# Mutating a nanobody against a PTS sugar transporter subunit IIB

The starting design was a 119-residue nanobody (VHH) that lay with CDR2 and CDR3 against the IIB subunit of a PTS sugar transporter from Oscillospiraceae. The structures and binding effects here are all model predictions, and experiments might show something different. Numbering is sequential along each chain, with no antibody scheme applied.

Target: MDITSKKFNILACCAAGNGCCQLVSLKVKRVFTKLGLKCNVEANTVSVGKAIGQKYDVVYCSVSLEPQFADAKRKGAHVIPLKNIMSEAEIEEKTRAYLDELSKA

Starting nanobody: QVKLEESGGGLVQAGRSLRLSCAASEHLDSLASMGWFRQAPGKERESVAVILLIIDIKSYADSVKGRFTISRDNAKKTLYLQMNSLKPEDTAVYYCAAESYANLDYRSWGQGTQVTVSS

In silico complex, binder last:
């Protein structure tokens, strides 16, 4: 897939009632920008994300929330689970791996 | 604003090779991406090859895959396009382009270099 001209639509999901989605979305935006990619990052709850995650190019969530995305994954959602959702280094590492696989497909 | 200057174009016979160069006015570390585009007379400009400079991911138009190779030399601040097995349909003005971290929504362009492939 040619990812070099793509604008990525991204969802950052956190637990309901948790304000950290905004911080995660900013970190994801920073990572994509650093890697030279265009994106739009939306923050939302796990309840919303498990229902509509397949409409995005990729969904970021914590590893503890990943099982809730089982139905979204069956519908085609690509989910990147994070051990530490505040770690920009982890976000970058896993984003690089995702992009490398995507560019080969 | 990065300034880009292409060189290496010319007239060649089909089946032969050319290498295009693009000299940048800045270190490539300030650039997020670089690429080669081409425009034939009466046609729209099309992407030929693009490289994301930090992660070294490359993309090619289907029409050039396996024949063209994009590469760079950071020390020389230069982007290359190796064009092998040239065909008459590769005839176009070739442009170097770059996107700087200073403004990722703006693409800087070179003046272009003519490549003409005769049968």
């Amino acid at each position: 897939m040619d990812i070099t001209s793509k604008k990525f639509n991204i969802l950052a999901c956190c637990a309901a009632g948790n304000g950290c989605c905004q911080l995660v979305s900013l970190k994801v935006k920073r990572v994509f920008t650093k890697l030279g990619l265009k994106c739009n990052v939306e923050a939302n709850t796990v309840s919303v994300g498990k229902a509509i995650g397949q409409k995005y190019d990729v969904v970021y969530c914590s590893v503890s929330l990943e099982p809730q995305f089982a139905d979204a994954k069956r519908k085609g959602a690509h989910v990147i689970p994070l051990k530490n959702i505040m770690s920009e280094a982890e976000i970058e590492e896993k984003t690089r791996a995702y992009l490398d696989e995507l560019s080969k497909a | 604003q990065v300034k880009l200057e292409e060189s290496g174009g010319g007239l060649v016979q089909a089946g032969r090779s050319l290498r295009l160069s693009c000299a940048a006015s800045e270190h490539l570390d300030s650039l997020a991406s670089m690429g080669w585009f081409r425009q034939a007379p009466g046609k729209e400009r099309e992407s030929v090859a693009v490289i994301l400079l930090i992660i070294d991911i490359k993309s090619y138009a289907d029409s050039v895959k396996g024949r063209f190779t994009i590469s760079r030399d950071n020390a020389k601040k230069t982007l290359y396009l190796q064009m092998n097995s040239l065909k008459p349909e590769d005839t176009a003005v070739y442009y170097c382009a770059a996107e700087s971290y200073a403004n990722l929504d703006y693409r800087s362009w070179g003046q272009g270099t003519q490549v003409t492939v005769s049968s």

In CDR2, Val50, Leu52 and Ser59 gathered around the target's N-terminal loop, while Ile54, Ile55 and Ile57 reached toward its helices. In CDR3, Glu99 formed a salt bridge with target Lys38, Tyr101 lay against target Lys34, and Leu104 touched target Thr33. Each variant was made from the best design so far, the baseline, and compared with it.

## Leucine 52 to glutamate, leucine 104 to arginine

This variant was a far poorer predicted binder and could not be placed reliably on the target. Leu52 had rested against target Thr4 and Leu37, and Leu104 against target Thr33. Putting charges into these uncharged contacts may have been costly, though either mutation could be responsible.

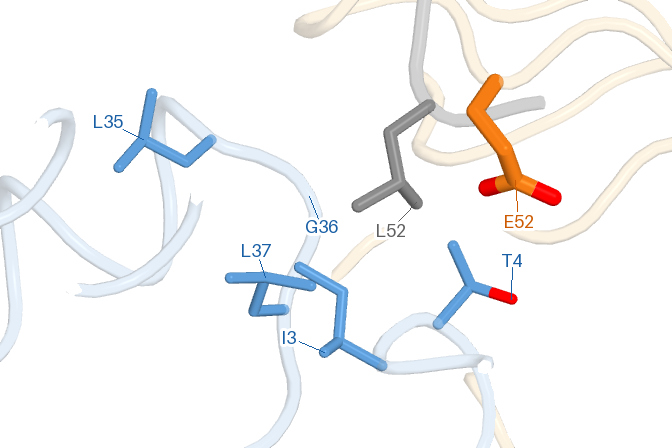
Leucine 52 to glutamate near target Thr4 and Leu37, with the old side chain gray, the new one orange and target residues blue. These views use one predicted model apiece and draw its polar contacts as dashes; the text follows the consensus of the predictions, so the two can differ.

## Isoleucine 55 to tyrosine, tyrosine 101 to aspartate

Together these were predicted to be very harmful, leaving no dependable pose. Ile55 had sat against Leu35 and Arg96 on the target's helices, where a tyrosine ring may not fit. Aspartate is also much shorter than Tyr101, which had covered target Lys34 and hydrogen-bonded to its backbone.

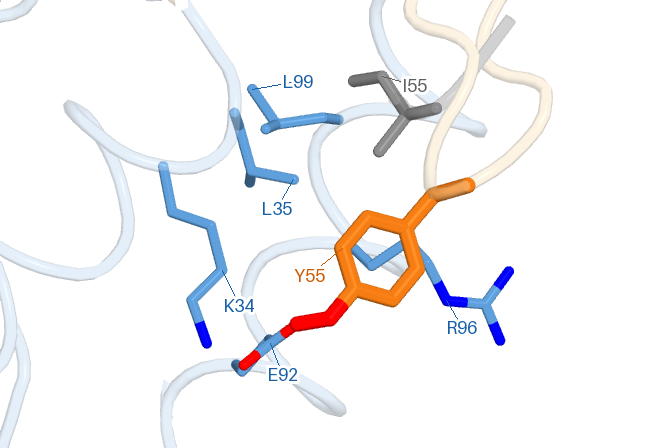
Isoleucine 55 to tyrosine beside target Leu35, Arg96 and Leu99.

## Serine 59 to threonine, tyrosine 101 to aspartate

The result was a much poorer predicted binder with an uncertain placement. Ser59 had hydrogen-bonded to target Asp2 and Thr4. Threonine keeps the hydroxyl, so suspicion fell on the more drastic Asp101, although the added methyl could also have interfered.

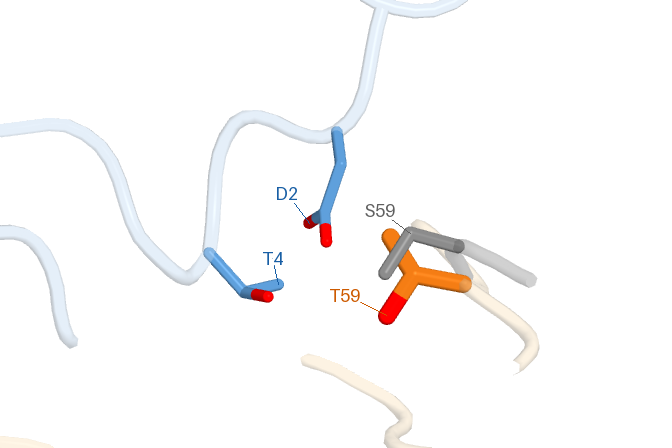
Serine 59 to threonine beside target Asp2 and Thr4.

## Leucine 52 to alanine

Alone, this mutation was predicted to be severely harmful, and no convincing complex emerged. Alanine removes most of the side chain that met target Thr4 and Leu37, suggesting that the interface depended on leucine filling the space between those loop residues.

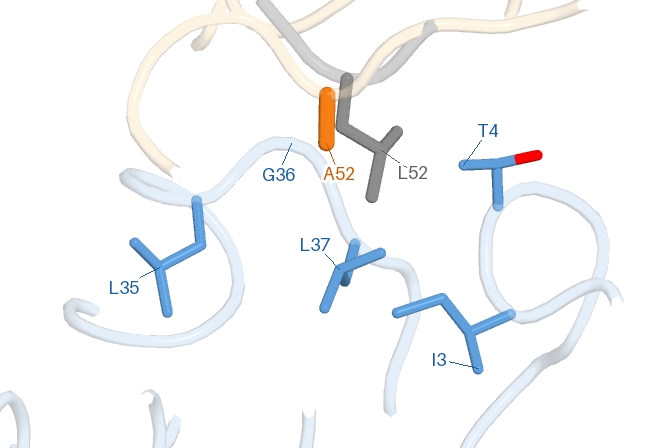
Leucine 52 to alanine among target Ile3, Thr4 and Leu37.

## Leucine 52 to tyrosine, leucine 104 to phenylalanine

The double aromatic variant was a far poorer predicted binder, without a settled pose. Rigid rings may have fitted badly where the leucines had met target Thr4 and Leu37 (from CDR2) and Thr33 (from CDR3), but their effects could not be separated.

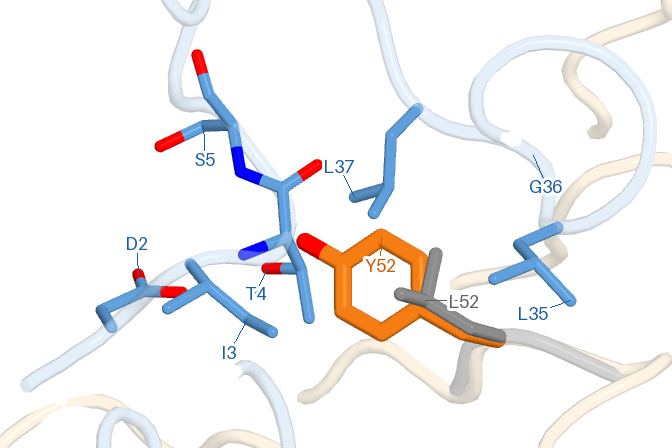
Leucine 52 to tyrosine, laid onto the earlier pose near target Thr4 and Leu37.

## Leucine 52 to phenylalanine, tyrosine 101 to aspartate

These mutations were predicted to be strongly harmful, and the binding geometry was unresolved. Phenylalanine kept position 52 hydrophobic, so its shape might have been unsuitable beside target Thr4 and Leu37. Losing the Tyr101 ring from target Lys34 could equally explain the result.

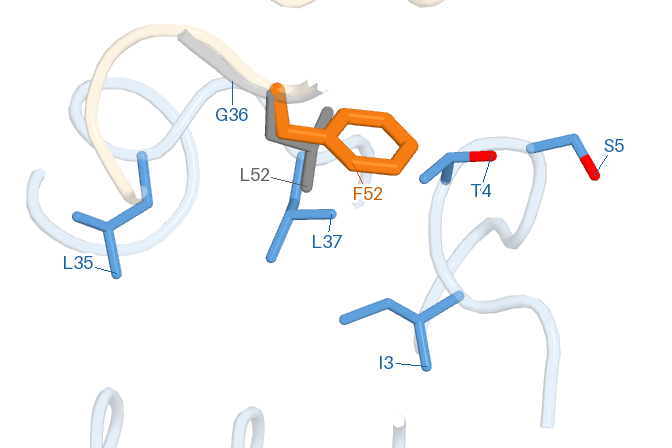
Leucine 52 to phenylalanine, superimposed on the earlier pose near target Thr4 and Leu37.

## Alanine 32 to leucine, tyrosine 101 to histidine

This pair made a poorer predicted binder, with no trustworthy pose. Ala32 in CDR1 had only grazed target Gly36, and leucine may have crowded that loop. Histidine also shortened the reach of position 101 toward the backbone of target Lys34. The starting design remained the baseline.

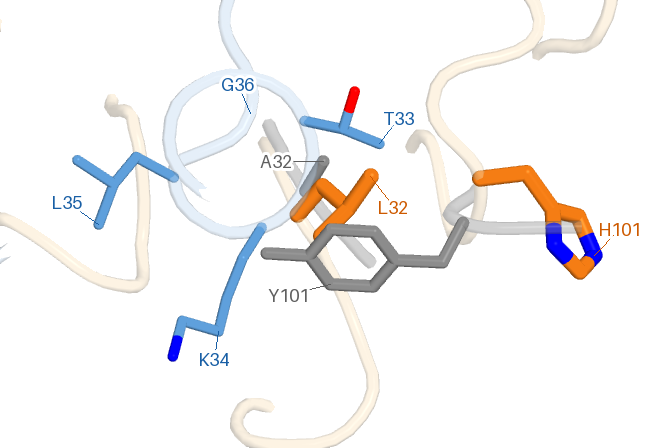
Tyrosine 101 to histidine and alanine 32 to leucine, with target Thr33 through Gly36.

## Isoleucine 55 to leucine, glutamate 99 to arginine

The variant was a better predicted binder and became the baseline. Leu55 kept the contacts with target Leu35 and Arg96 and also reached Leu37. Arg99 gave up the salt bridge to target Lys38 but lay along that side chain, despite their like charges, and hydrogen-bonded to the backbone of target Gly36.

Nearby, Ala32 settled against target Gly36, Leu52 gained target Ile3, and Ile54 moved from target Lys34 to Leu35. Ile57 lost target Leu99, and Tyr101 lost its backbone hydrogen bond. A closer fit around the target's Leu35 to Leu37 stretch may have outweighed the losses, though neither mutation could take sole credit.

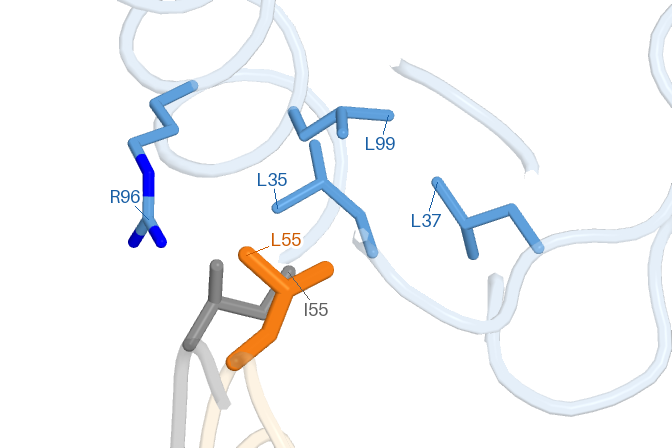
Isoleucine 55 to leucine among target Leu35, Leu37, Arg96 and Leu99.

## Leucine 104 to aspartate

This single mutation was predicted to be very helpful and was carried forward. In the baseline, Leu104 lay against Lys38 on a target strand and made a backbone hydrogen bond to it. Asp104 kept both interactions and added a salt bridge to target Lys7. A carboxylate probably suited a spot flanked by lysines much better than a hydrocarbon did.

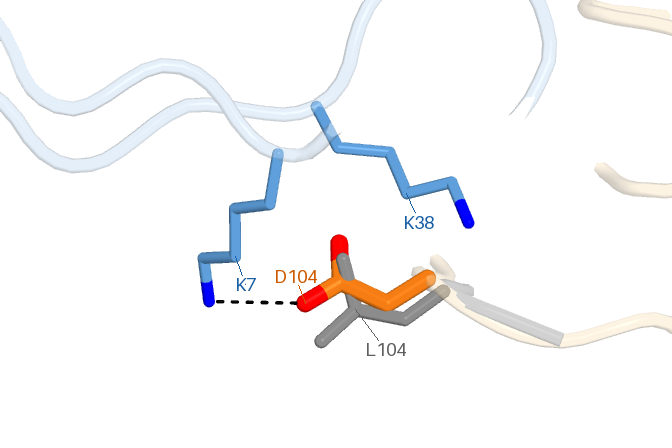
Leucine 104 to aspartate with target Lys7 and Lys38.

## Leucine 55 to lysine, tyrosine 101 to aspartate

A far poorer predicted binder resulted, and its position on the target was unclear. Lysine brought a positive charge to a site bounded by target Leu35, Leu37 and Arg96, plausibly a bad match for all of them. Asp101 meanwhile removed the ring lying over target Lys34 and Gly36.

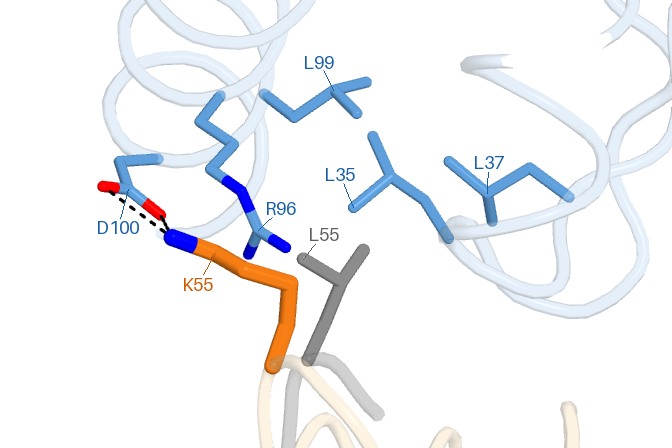
Leucine 55 to lysine near target Leu35, Leu37 and Arg96.

## Leucine 55 to isoleucine, tyrosine 101 to phenylalanine

The combination was predicted to be very harmful. Ile55 no longer reached target Leu37, and Phe101 kept target Gly36 but lost Lys34. The nanobody shifted, pulling Leu52 and Ile57 off target Ile3, and new contacts with target Asp2, Thr4 and Leu99 apparently did not compensate.

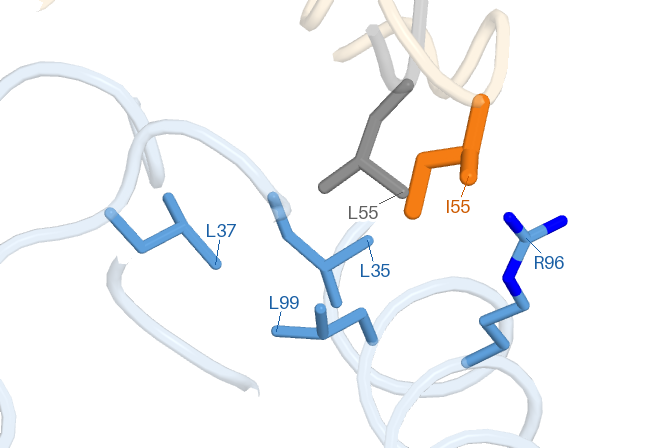
Leucine 55 to isoleucine with target Leu35, Leu37, Arg96 and Leu99.

## Leucine 55 to isoleucine

By itself, the reversion gave a much poorer predicted binder. Again position 55 lost target Leu37, the pose shifted, and Leu52 and Ile57 left target Ile3. Phe101 was therefore not needed for a large loss. Leucine branches one carbon farther from the backbone than isoleucine, which probably let it reach deeper between the target's leucines.

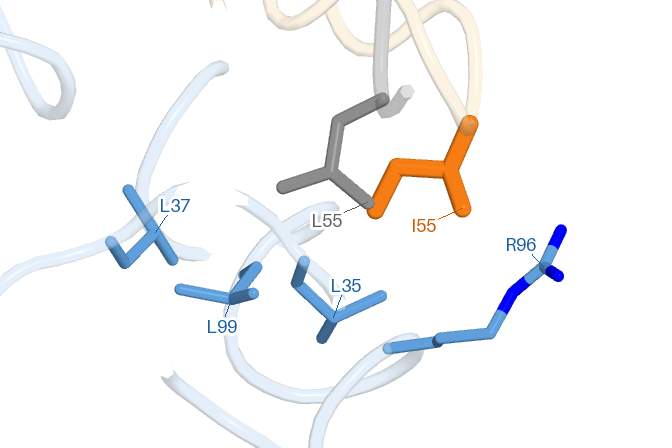
Leucine 55 to isoleucine as a lone mutation, beside target Leu35, Leu37 and Arg96.

## Isoleucine 57 to leucine

This swap was predicted to be highly harmful. Leu57 kept target Ile3 and Ser103 and added Leu99 and Asp100 on the C-terminal helix. However, the nanobody moved, separating Leu55 from target Leu37, Leu52 from Ile3 and Ala32 from Gly36. The local gain seemed to come at the expense of the central fit.

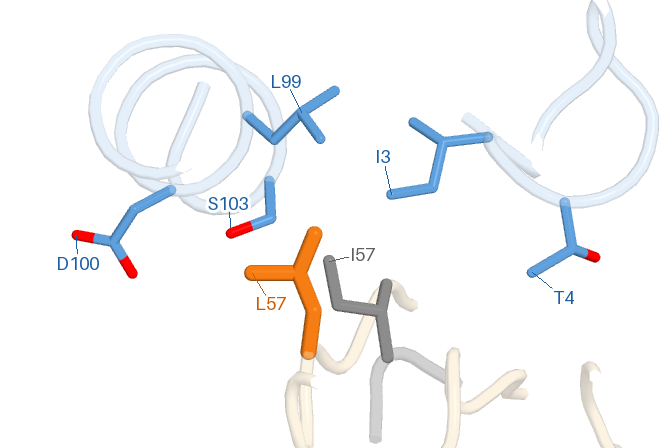
Isoleucine 57 to leucine near target Ile3, Leu99, Asp100 and Ser103.

## Isoleucine 54 to valine, leucine 55 to valine

Shortening both CDR2 residues produced a far poorer predicted binder. Val54 only brushed target Lys34 and Leu35, while Val55 kept Arg96 but lost both target leucines. The pose shifted, and Ser59 lost its hydrogen bond to target Asp2. The valines were probably too short to cover the hydrophobic patch.

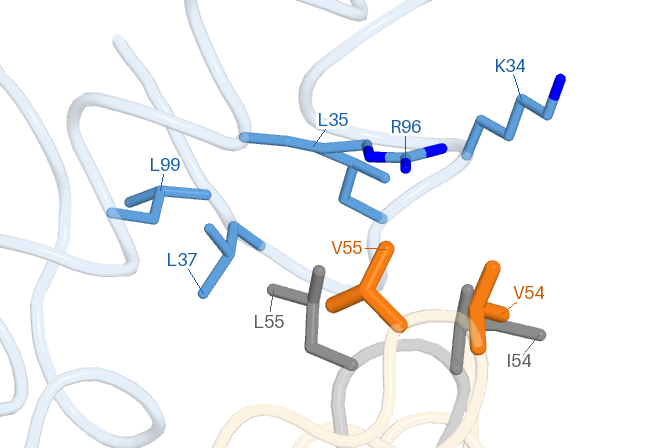
Leucine 55 to valine and isoleucine 54 to valine, near target Lys34, Leu35, Leu37 and Arg96.

## Arginine 99 to glutamine, aspartate 104 to proline

These CDR3 mutations were predicted to be severely harmful, and no reliable pose remained. Glutamine may have been too short to replace the hydrogen bond from Arg99 to target Gly36. Proline has neither the charge that paired with target Lys7 nor a backbone NH, and it could have distorted the loop beside target Lys38.

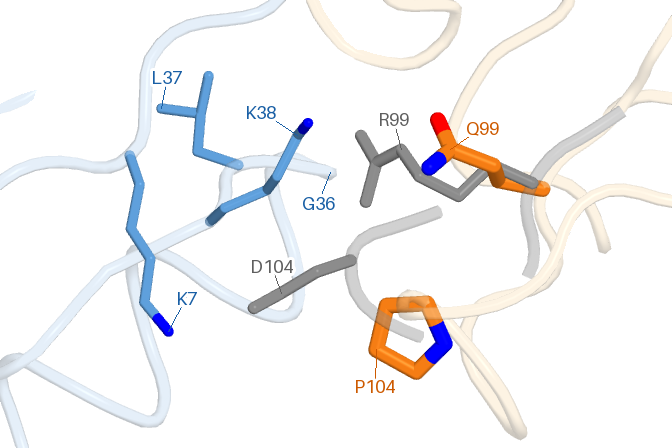
Aspartate 104 to proline and arginine 99 to glutamine, laid onto the earlier pose near target Lys7, Gly36 and Lys38.

## Leucine 55 to phenylalanine

Phenylalanine made a much poorer predicted binder that could not be positioned with confidence. The space among target Leu35, Leu37 and Arg96 seemed to demand a particular shape as well as hydrophobicity, and a flat ring was probably too bulky.

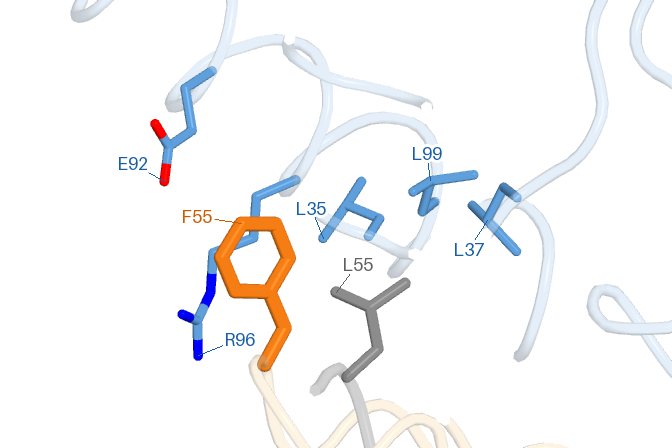
Leucine 55 to phenylalanine among target Leu35, Leu37, Arg96 and Leu99.

## Isoleucine 57 to asparagine, alanine 102 to aspartate

The pair was predicted to be helpful and entered the baseline. Asn57 stayed against target Ile3 but released Ser103, and Ser59 lost target Asp2. In CDR3, Ala102 had made no consistent contact, whereas Asp102 formed a salt bridge with Lys29 and touched Thr33 on the same target helix. That charge pair was a plausible source of the gain, but neither mutation was tested alone.

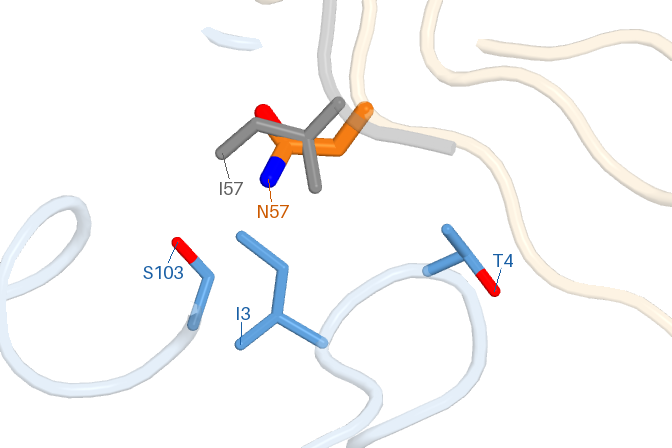
Isoleucine 57 to asparagine with target Ile3, Thr4 and Ser103.

## Tyrosine 101 to histidine, aspartate 102 to glutamate

Together these were predicted to be harmless but no real improvement, so the baseline stood. Tyr101 had covered target Thr33, Lys34 and Gly36; His101 kept Lys34 and hydrogen-bonded to the backbone of Thr33. Glu102 lost the salt bridge to target Lys29 and found no steady partner. The new hydrogen bond may have offset that loss.

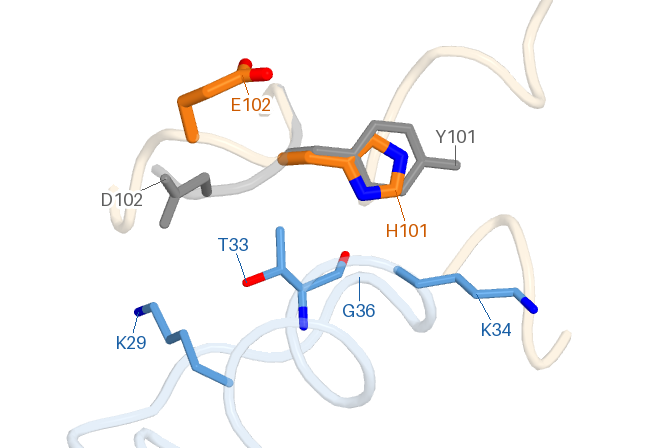
Tyrosine 101 to histidine and aspartate 102 to glutamate, near target Lys29, Thr33, Lys34 and Gly36.

## The final design

The best design carried isoleucine 55 to leucine, isoleucine 57 to asparagine, glutamate 99 to arginine, alanine 102 to aspartate and leucine 104 to aspartate. It was a far better predicted binder than the start, with a confidently modelled interface.

Final nanobody: QVKLEESGGGLVQAGRSLRLSCAASEHLDSLASMGWFRQAPGKERESVAVILLILDNKSYADSVKGRFTISRDNAKKTLYLQMNSLKPEDTAVYYCAARSYDNDDYRSWGQGTQVTVSS

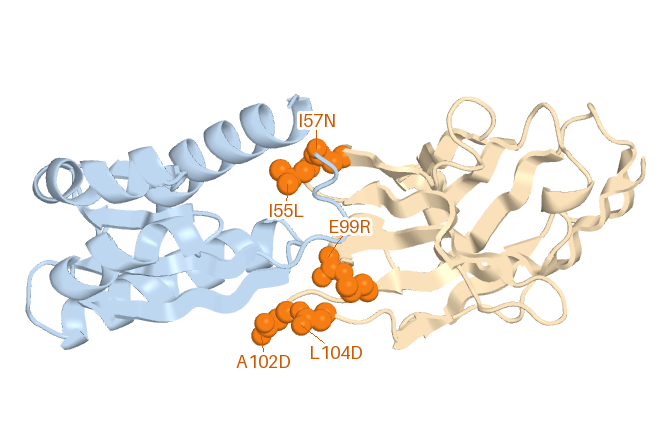
The final complex, with the target pale blue, the nanobody pale orange and side chains that differ from the start as orange spheres.

## What this target wants from a binder

The predictions favored a closely fitted aliphatic CDR2: Leu52 against target Ile3 and Thr4, Ile54 against target Leu35, and Leu55 against target Leu35 and Leu37. Around that core, Asn57 touched target Ile3 and Ser59 hydrogen-bonded to target Thr4.

In CDR3, they favored short acidic side chains facing the target's lysines, most clearly Asp104 at Lys7 and less certainly Asp102 at Lys29. Arg99, bonded to the target's Gly36 backbone, was accommodated even beside Lys38. Position 101 appeared to suit a polar ring, either tyrosine or, alongside Glu102, histidine.

The predictions argued against alanine at 52, isoleucine or phenylalanine at 55, and leucine at 57, each very harmful alone. Charges at 52 or 55, rings at 52, valines at 54 and 55, aspartate at 101 and proline at 104 also fared badly, though only in combinations. Extra contacts were not favored when they came with a shift away from the target's Ile3 and Leu37.